# Designing an antibody against an SRPBCC domain-containing protein

The target was an SRPBCC domain-containing protein from Alphaproteobacteria.

Target sequence: MTQTQRADALDQNPVLRITRTFDAKPERVYAAFTNPGDLEKWFGPDGVNCIVHDIDPRPGGAYSFTMRGENGEEHPLSGIFKEVIKNQKLVYTWVWETGTMAGIETRVTLDFKAVSDGTELTLTHELLASETAVEMHNVGWSGSFDCLAVELINQPH

Starting heavy chain (HC) and light chain (LC), each numbered sequentially: VH: EVQLVESGGGLVQPGGSLRLSCAASGFTLSDYYIHWVRQAPGKGLEWVASIYTGDGSTSYADSVKGRFTISADTSKNTAYLQMNSLRAEDTAVYYCARQRTLKTWGRDLPLGLDYWGQGTLVTVSS VL: DIQMTQSPSSLSASVGDRVTITCRASQSIRSNLAWYQQKPGKAPKLLIYSASTLRSGVPSRFSGSRSGTDFTLTISSLQPEDFATYYCQQDDYSSPLTFGQGTKVEIK

Folding the sequences together gives this model.
């Protein structure tokens, strides 16, 4: 028997992909990723607050956030927008300044697709460099999307 | 290829003792939780004991405190459950399972019990 | 100790049905909840952790959600291989761990 206990383990070139459907139009979901006020309300899993220092959502524009955890730990996060197609697509770099991922440049792609009951968001996060980093971001993004779902119900416009 | 393999189960009289082993391969027992979870025939899952290999801290279900001892030997990549003063209600399949916790985005995030062994049957009967 | 009340204890369903299983925690556990699938004679298999995070390799028809202390596992379109018993487990890093009593999903 050669069956592995790791049948669900990631391969050596992992790409994180998460697809979620939100009960809001694409323009509202897109705004949630580009508006500082929105980002500060939802971005981060439960127990984490996002502080937006700067965001310029145009090709070549920069963003800078701090993710503040439940114990007061601060994790600066920044990047550069590479592609911006209003209400349809965002591509930007994602670089943590501290921790085990410090200085490693990764790439986030967000695709916003209109569907009959709202928006189908596909997250693709590449260049994470290890299984641990993929799992770390899988949990972080999934938790953030739970918070986004709640925010879109509370603030549909 | 992460694997956990339990051994040491068998038939024992009430009041007897057994030592279960959980041999790990495909990863090093370092900074992981190892849990023992049991399942009586036809019943649900019941947590028994945990050890964190980083600092050796342990915890136990009330039903086994004072009778069971969990330990780990990182040089052998193996965790153990010493079961003393066994009772009929301890009859179950005993699983070992791995869990790690990652700090991400400013919080500690438990990742569930991601790998389980096949289980070893312990029968306590006269 | 945190009690996990899982419902229903069993259900019958047909291939293609949408299936929903719930767990209620006796106190706040934030999102520290995992879901497991167990088939007869096999060890449990982790499906979802942190309430909603799908483990790599688990089919996308499985999803998890949280509302306060109520947690839900959903199978959007039941497949033949999904007939199994499902357990929730509070996954708080402070012991003790506790499981729900299980939900058996059977062929109708």
């Amino acid at each position: 028997m050669t069956q592995t206990q790791r049948a669900d383990a990631l391969d050596q070139n992992p790409v994180l992909r998460i697809t979620r459907t939100f009960d809001a139009k694409p323009e509202r979901v897109y705004a949630a990723f580009t508006n500082p006020g929105d980002l500060e309300k939802w971005f981060g899993p439960d127990g984490v607050n996002c502080i937006v220092h700067d965001i310029d959502p145009r090709p070549g524009g920069a963003y800078s956030f701090t993710m503040r955890g439940e114990n007061g730990e601060e994790h600066p996060l920044s990047g550069i927008f590479k592609e911006v197609i209003k209400n349809q697509k965002l591509v930007y770099t994602w670089v943590w300044e501290t921790g085990t991922m410090a200085g490693i440049e990764t790439r986030v792609t967000l695709d916003f697709k209109a569907v009959s009951d709202g928006t189908e968001l596909t997250l693709t996060h590449e260049l994470l460099a290890s299984e641990t980093a993929v799992e770390m971001h899988n949990v972080g993004w999934s938790g953030s999307f739970d918070c986004l779902a709640v925010e879109l119900i509370n603030q549909p416009h | 290829e992460v694997q956990l393999v339990e051994s040491g189960g068998g038939l024992v009289q009430p009041g007897g003792s057994l030592r279960l082993s959980c041999a790990a391969s495909g990863f090093t027992l370092s900074d992981y939780y190892i849990h023992w979870v049991r399942q009586a025939p036809g019943k649900g899952l019941e947590w028994v004991a945990s050890i964190y290999t980083g600092d050796g801290s342990t915890s136990y279900a009330d039903s086994v405190k004072g009778r069971f001892t969990i330990s780990a030997d990182t040089s052998k990549n193996t965790a153990y459950l010493q079961m003393n003063s066994l009772r009929a209600e301890d009859t179950a399949v005993y699983y070992c399972a791995r869990q790690r916790t990652l700090k991400t985005w400013g919080r500690d995030l438990p990742l569930g019990l991601d790998y389980w062994g096949q289980g070893t049957l312990v029968t306590v009967s006269s | 100790d945190i009690q996990m009340t899982q419902s229903p204890s069993s259900l019958s369903a047909s291939v293609g049905d949408r299936v929903t299983i719930t767990c209620r925690a006796s106190q706040s556990i934030r999102s520290n909840l995992a879901w497991y699938q167990q088939k007869p004679g096999k060890a449990p298999k982790l499906l979802i952790y942190s309430a909603s995070t799908l483990r790599s390799g688990v089919p996308s028809r499985f999803s998890g959600s949280r509302s306060g202390t109520d947690f839900t596992l959903t199978i959007s379109s039941l497949q033949p291989e999904d007939f199994a018993t499902y357990y929730c487990q509070q996954d708080d890093y402070s012991s003790p761990l506790t499981f729900g009593q299980g939900t058996k999903v059977e062929i109708k």

Every structure and binding outcome here was computed, not measured.

## The HC CDR3 loop and LC CDR2

Round one swapped T to N at HC position 104 and D to L at HC 108, both in CDR3. The starting antibody had no reliable pose, so their contacts were unknown. Predicted binding was weaker, and no pose emerged to explain why.

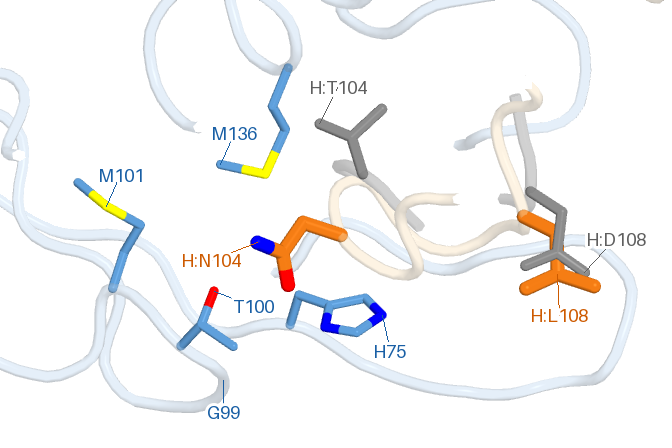
T to N at HC 104 and D to L at HC 108 are shown with target H75, T100 and M136, with old side chains gray, new ones orange and target residues blue. Dashes in these pictures mark polar contacts in a single prediction; the text follows the consensus of the predictions, so the two can differ.

Round two, again from the start, changed G to S at HC 106, R to M at HC 107 and Y to H at HC 115. This variant ranked lower, and its placement remained uncertain.

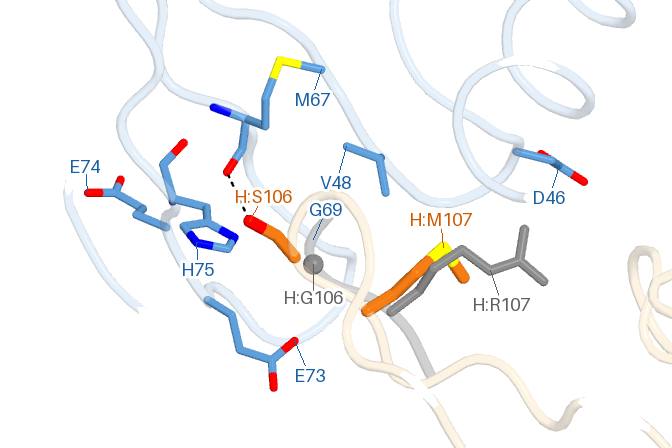
The swaps at HC 106 and 107 are shown with target D46, V48, G69 and E73.

Round three tried K to E at HC 103, Y to V at LC framework position 49 and T to I at LC 53, in CDR2. The result was expected to be a stronger binder and became the best design so far.

Now there was a credible pose. LC I53 rested against N138 and V139 on a target helix, LC V49 grazed V139, and HC E103 brushed target H75 and M136. Isoleucine plausibly suited the helix's nonpolar surface, though no swap was tested alone.

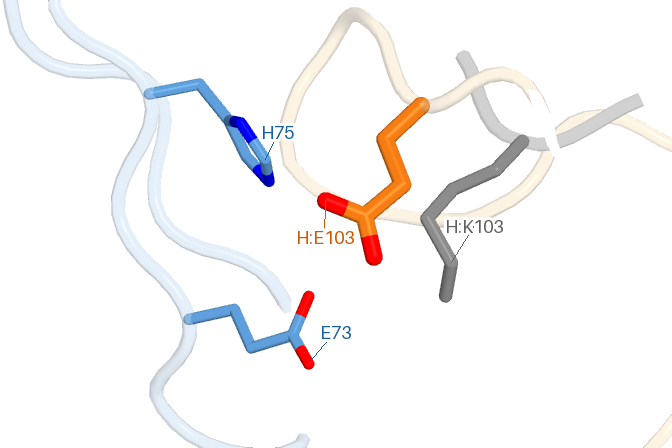
K to E at HC 103 is shown with target E73 and H75.

## The HC CDR3 tip and the target helix

Round four swapped T to I at HC 104, W to E at HC 105 and R to E at LC 30, in CDR1. The threonine had touched target W96 and M136, and the arginine had formed a salt bridge with target E70. The tryptophan had filled a target pocket whose lining included F43, P45, M67, W94, W96 and W141.

Predicted binding was far weaker, and the pose dissolved. Putting a charge in that greasy pocket was a likely cause, and LC E30 may also have repelled target E70.

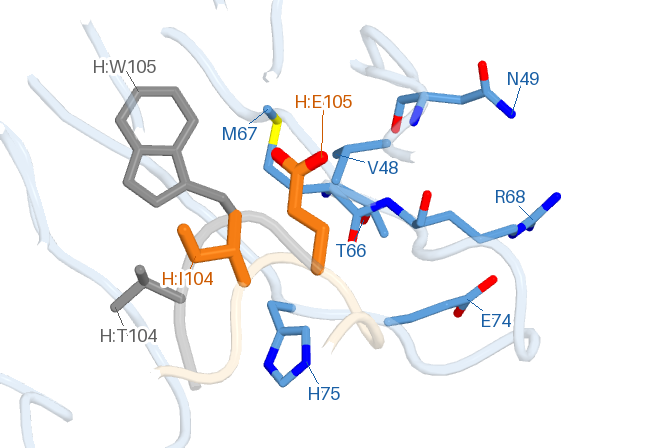
The swaps at HC 104 and 105, laid onto the earlier pose, are shown with target V48, M67 and H75.

Round five changed L to Y at HC 102, G to A at HC 106 and L to N at HC 109. L102 had leaned on target M136, L109 had grazed target V139, and G106 had shared a backbone hydrogen bond with target G69. By the model, this variant was much less likely to bind, and it had no dependable pose. Perhaps tyrosine was too bulky, or the loop needed glycine's flexibility.

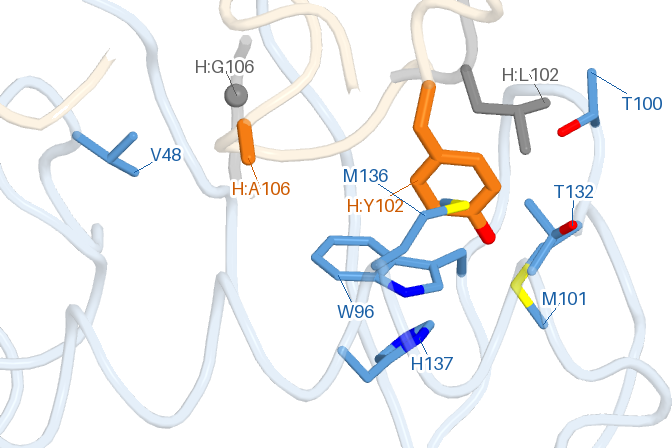
The swaps at HC 102 and 106, laid onto the earlier pose, are shown with target V48, W96 and M136.

Round six tried L to H at HC 102, beside target M136, and R to G at LC 30, the partner of target E70. The pair was expected to enhance affinity and was kept.

HC H102 still lay against target M136 and added a hydrogen bond to its backbone, while LC G30 made no lasting contact. The pose shifted: HC G106 lost its bond to target G69, but HC R100 gained a salt bridge with target E135. The gain may have come from this repositioning.

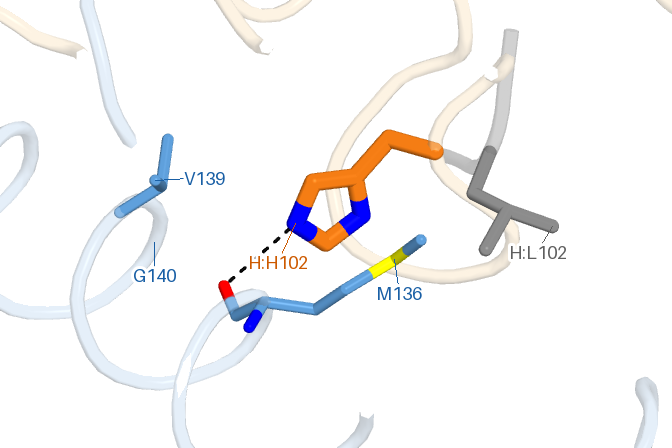
L to H at HC 102 is shown with target M136, V139 and G140, with the old binder laid onto the new pose.

Round seven swapped H back to L at HC 102, W to F at HC 105 and V back to Y at LC 49. The histidine had bonded to target M136, the tryptophan had occupied the pocket, and the valine had only skimmed target E135 and V139. This design ranked higher and was carried forward.

The pose moved again. HC F105 sat among target W94, W96 and W141, HC L102 covered target E135 and M136, and LC Y49 hydrogen-bonded to E135. HC T104 now bonded to the M136 backbone, perhaps making the histidine dispensable. Evidently the smaller ring was enough for the pocket.

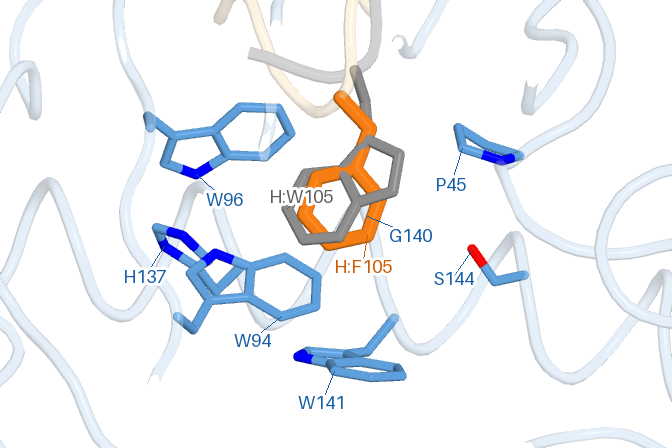
W to F at HC 105 is shown with target P45, W94, W96 and W141.

Round eight made three swaps: L to V at HC 102, F to Y at HC 105 and I to K at LC 53. The phenylalanine had held the pocket, while the other two lay along the target helix. Predicted binding fell sharply, leaving no trustworthy pose. A buried hydroxyl, a shorter reach at HC 102 or a charge beside target V139 could each have been responsible.

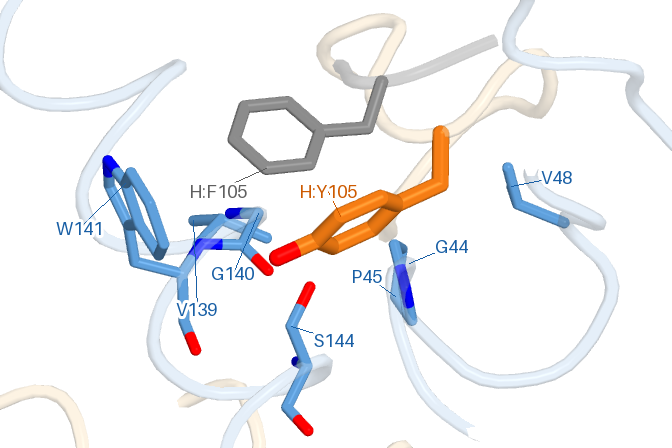
F to Y at HC 105, laid onto the earlier pose, is shown with target P45, G140 and W141.

Round nine changed L to I at HC 111, Y to W at LC 49 and S to G at LC 52. The tyrosine had bonded to target E135, the leucine had brushed target E135 and V139, and the serine had grazed target S142. These swaps were expected to reduce affinity greatly.

LC W49 lay against target E135 and V139 without the hydrogen bond, and the other two new residues had no stable contact. LC S31 also lost its bond to target D146. Since valine had been tolerated at LC 49, tryptophan's bulk may have mattered along with the missing hydroxyl.

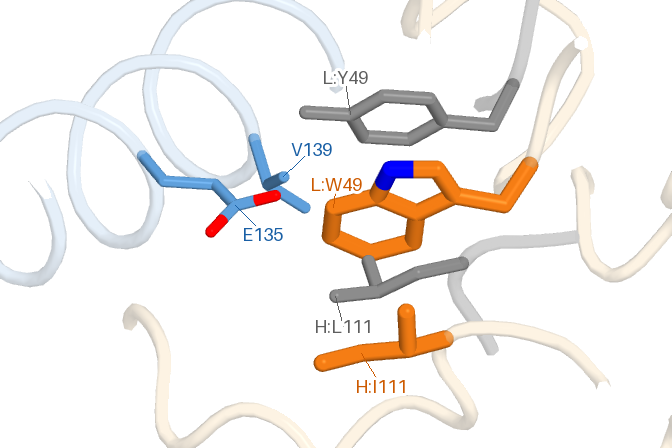
The swaps at LC 49 and HC 111 are shown with target E135 and V139.

Round ten tried T to S at HC 104, L to V at HC 109 and R to Q at LC 55. The threonine had bonded to the target M136 backbone, the leucine had touched target P45 and V139, and the arginine had no steady partner. Predicted binding was stronger, making this the best design so far.

HC S104 hydrogen-bonded to the backbone of both target M136 and G140. HC V109 kept the V139 contact, and LC Q55 stayed clear. Dropping threonine's methyl group may have let the hydroxyl fit the helix better.

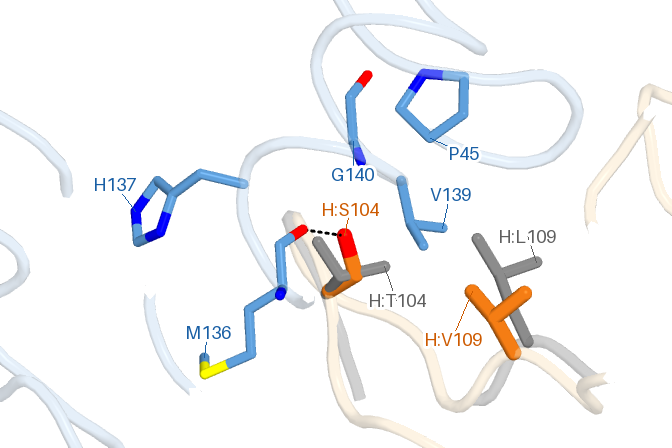
The swaps at HC 104 and 109 are shown with target P45, M136, V139 and G140.

## The interface rim and the target strands

Round eleven swapped L to Y at HC 113, and, in LC CDR3, D to T at 92 and L to W at 97. None had steadily touched the target. The variant ranked lower. The new residues made no lasting contact either, so the interface offered no explanation.

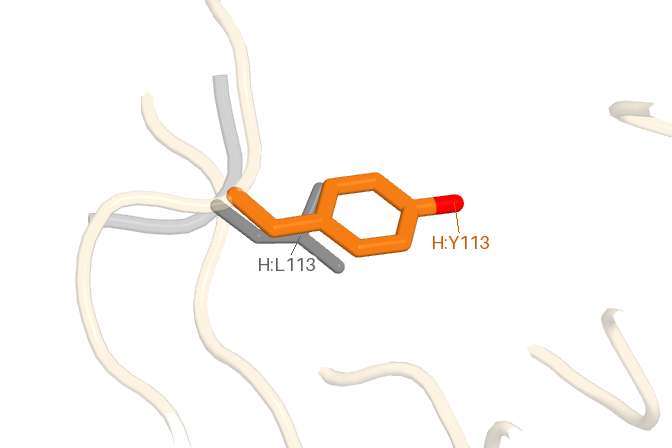
L to Y at HC 113 is shown, with no target residue close enough to draw.

Round twelve changed P to L at HC 110, N to D at LC 32 and, again, D to T at LC 92, all without steady target contacts. By the model, this design was more likely to bind, and all three were kept.

They still did not engage the target, but HC R107 gained contact with target P45, and HC E103 came near the like charge of target E73. Any benefit was probably indirect, perhaps through the loop's shape.

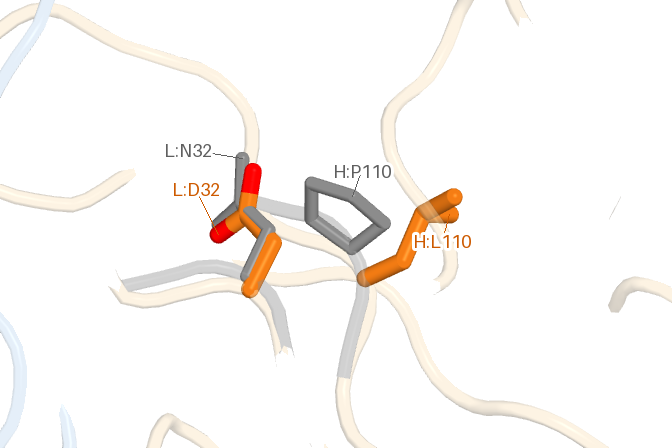
The swaps at HC 110 and LC 32 are shown, with no target residue close enough to draw.

Round thirteen tried E to Y at HC 103, G to T at HC 106 and I to Q at LC 53. The glutamate had hydrogen-bonded to target H75, the glycine had skimmed V48, G69 and H75 on the target's strands, and the isoleucine had rested on target N138 and V139.

This was expected to be a far weaker binder, with no reliable pose. Relieving the repulsion from target E73 apparently could not offset lost contacts or crowding at HC 106.

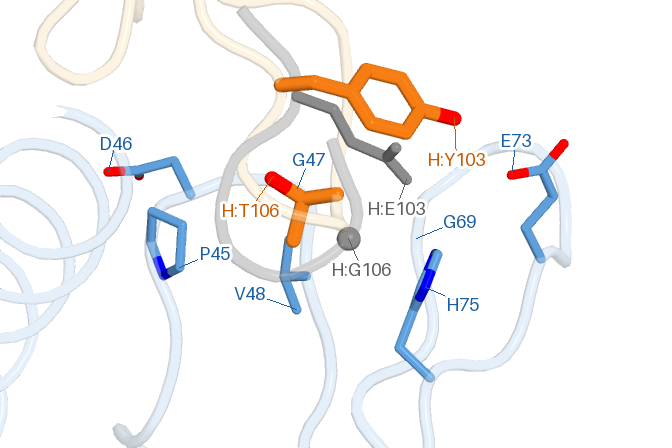
The swaps at HC 103 and 106, laid onto the earlier pose, are shown with target V48, G69, E73 and H75.

Round fourteen swapped D to E at HC 55, in CDR2, and D to R at HC 108, neither in steady contact with the target. Predicted binding was essentially unchanged, and the swaps were not kept. Both new side chains also stayed clear, which may explain why even a charge reversal was tolerated.

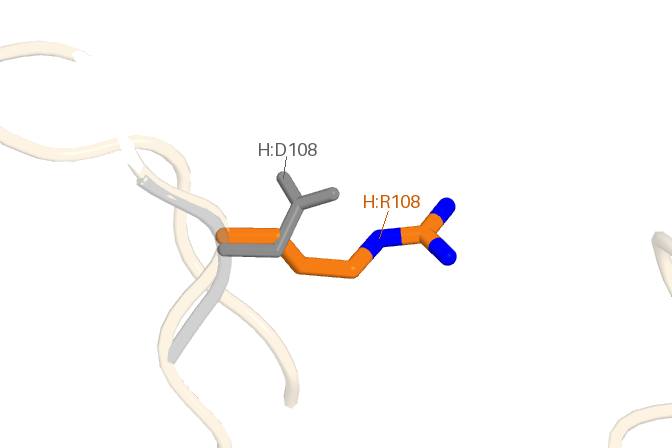
D to R at HC 108 is shown, with no target residue close enough to draw.

## The whole interface

The overall best came from round twelve. It ranked far higher than the start and had a confidently predicted interface.

Final sequences: VH: EVQLVESGGGLVQPGGSLRLSCAASGFTLSDYYIHWVRQAPGKGLEWVASIYTGDGSTSYADSVKGRFTISADTSKNTAYLQMNSLRAEDTAVYYCARQRTLESFGRDVLLGLDYWGQGTLVTVSS VL: DIQMTQSPSSLSASVGDRVTITCRASQSIGSDLAWYQQKPGKAPKLLIYSASILQSGVPSRFSGSRSGTDFTLTISSLQPEDFATYYCQQDTYSSPLTFGQGTKVEIK

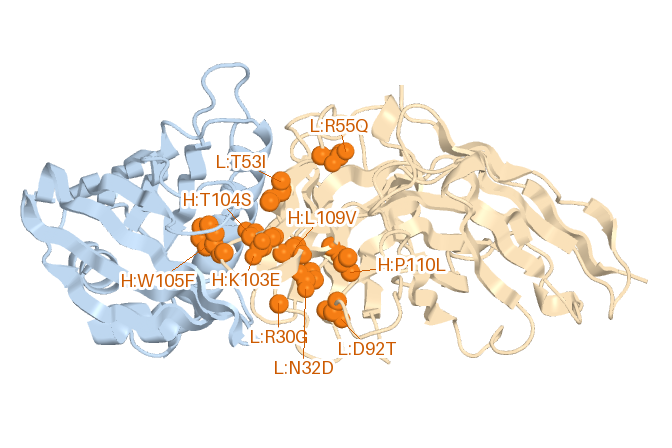
The final complex is shown with the target pale blue, the antibody pale orange and side chains that differ from the start as orange spheres.

Because swaps always came in groups, the preferences at single positions remained inferences. The predictions favored a nonpolar aromatic ring at HC 105, in the target pocket formed by P45, W94, W96, H137, G140 and W141, with a small hydroxyl side chain at HC 104 bonding to the helix backbone. They favored aliphatic residues at HC 102, HC 109 and LC 53 around target M136 and V139.

Polar partners completed the modelled interface. HC R100 and LC Y49 met target E135, HC E103 met target H75, HC R107 and LC R66 met target D46, and LC S31 met target D146.

The predictions argued against glutamate or tyrosine at HC 105, larger side chains at HC 104, lysine or glutamine at LC 53, tryptophan at LC 49, and replacing the glycine at HC 106.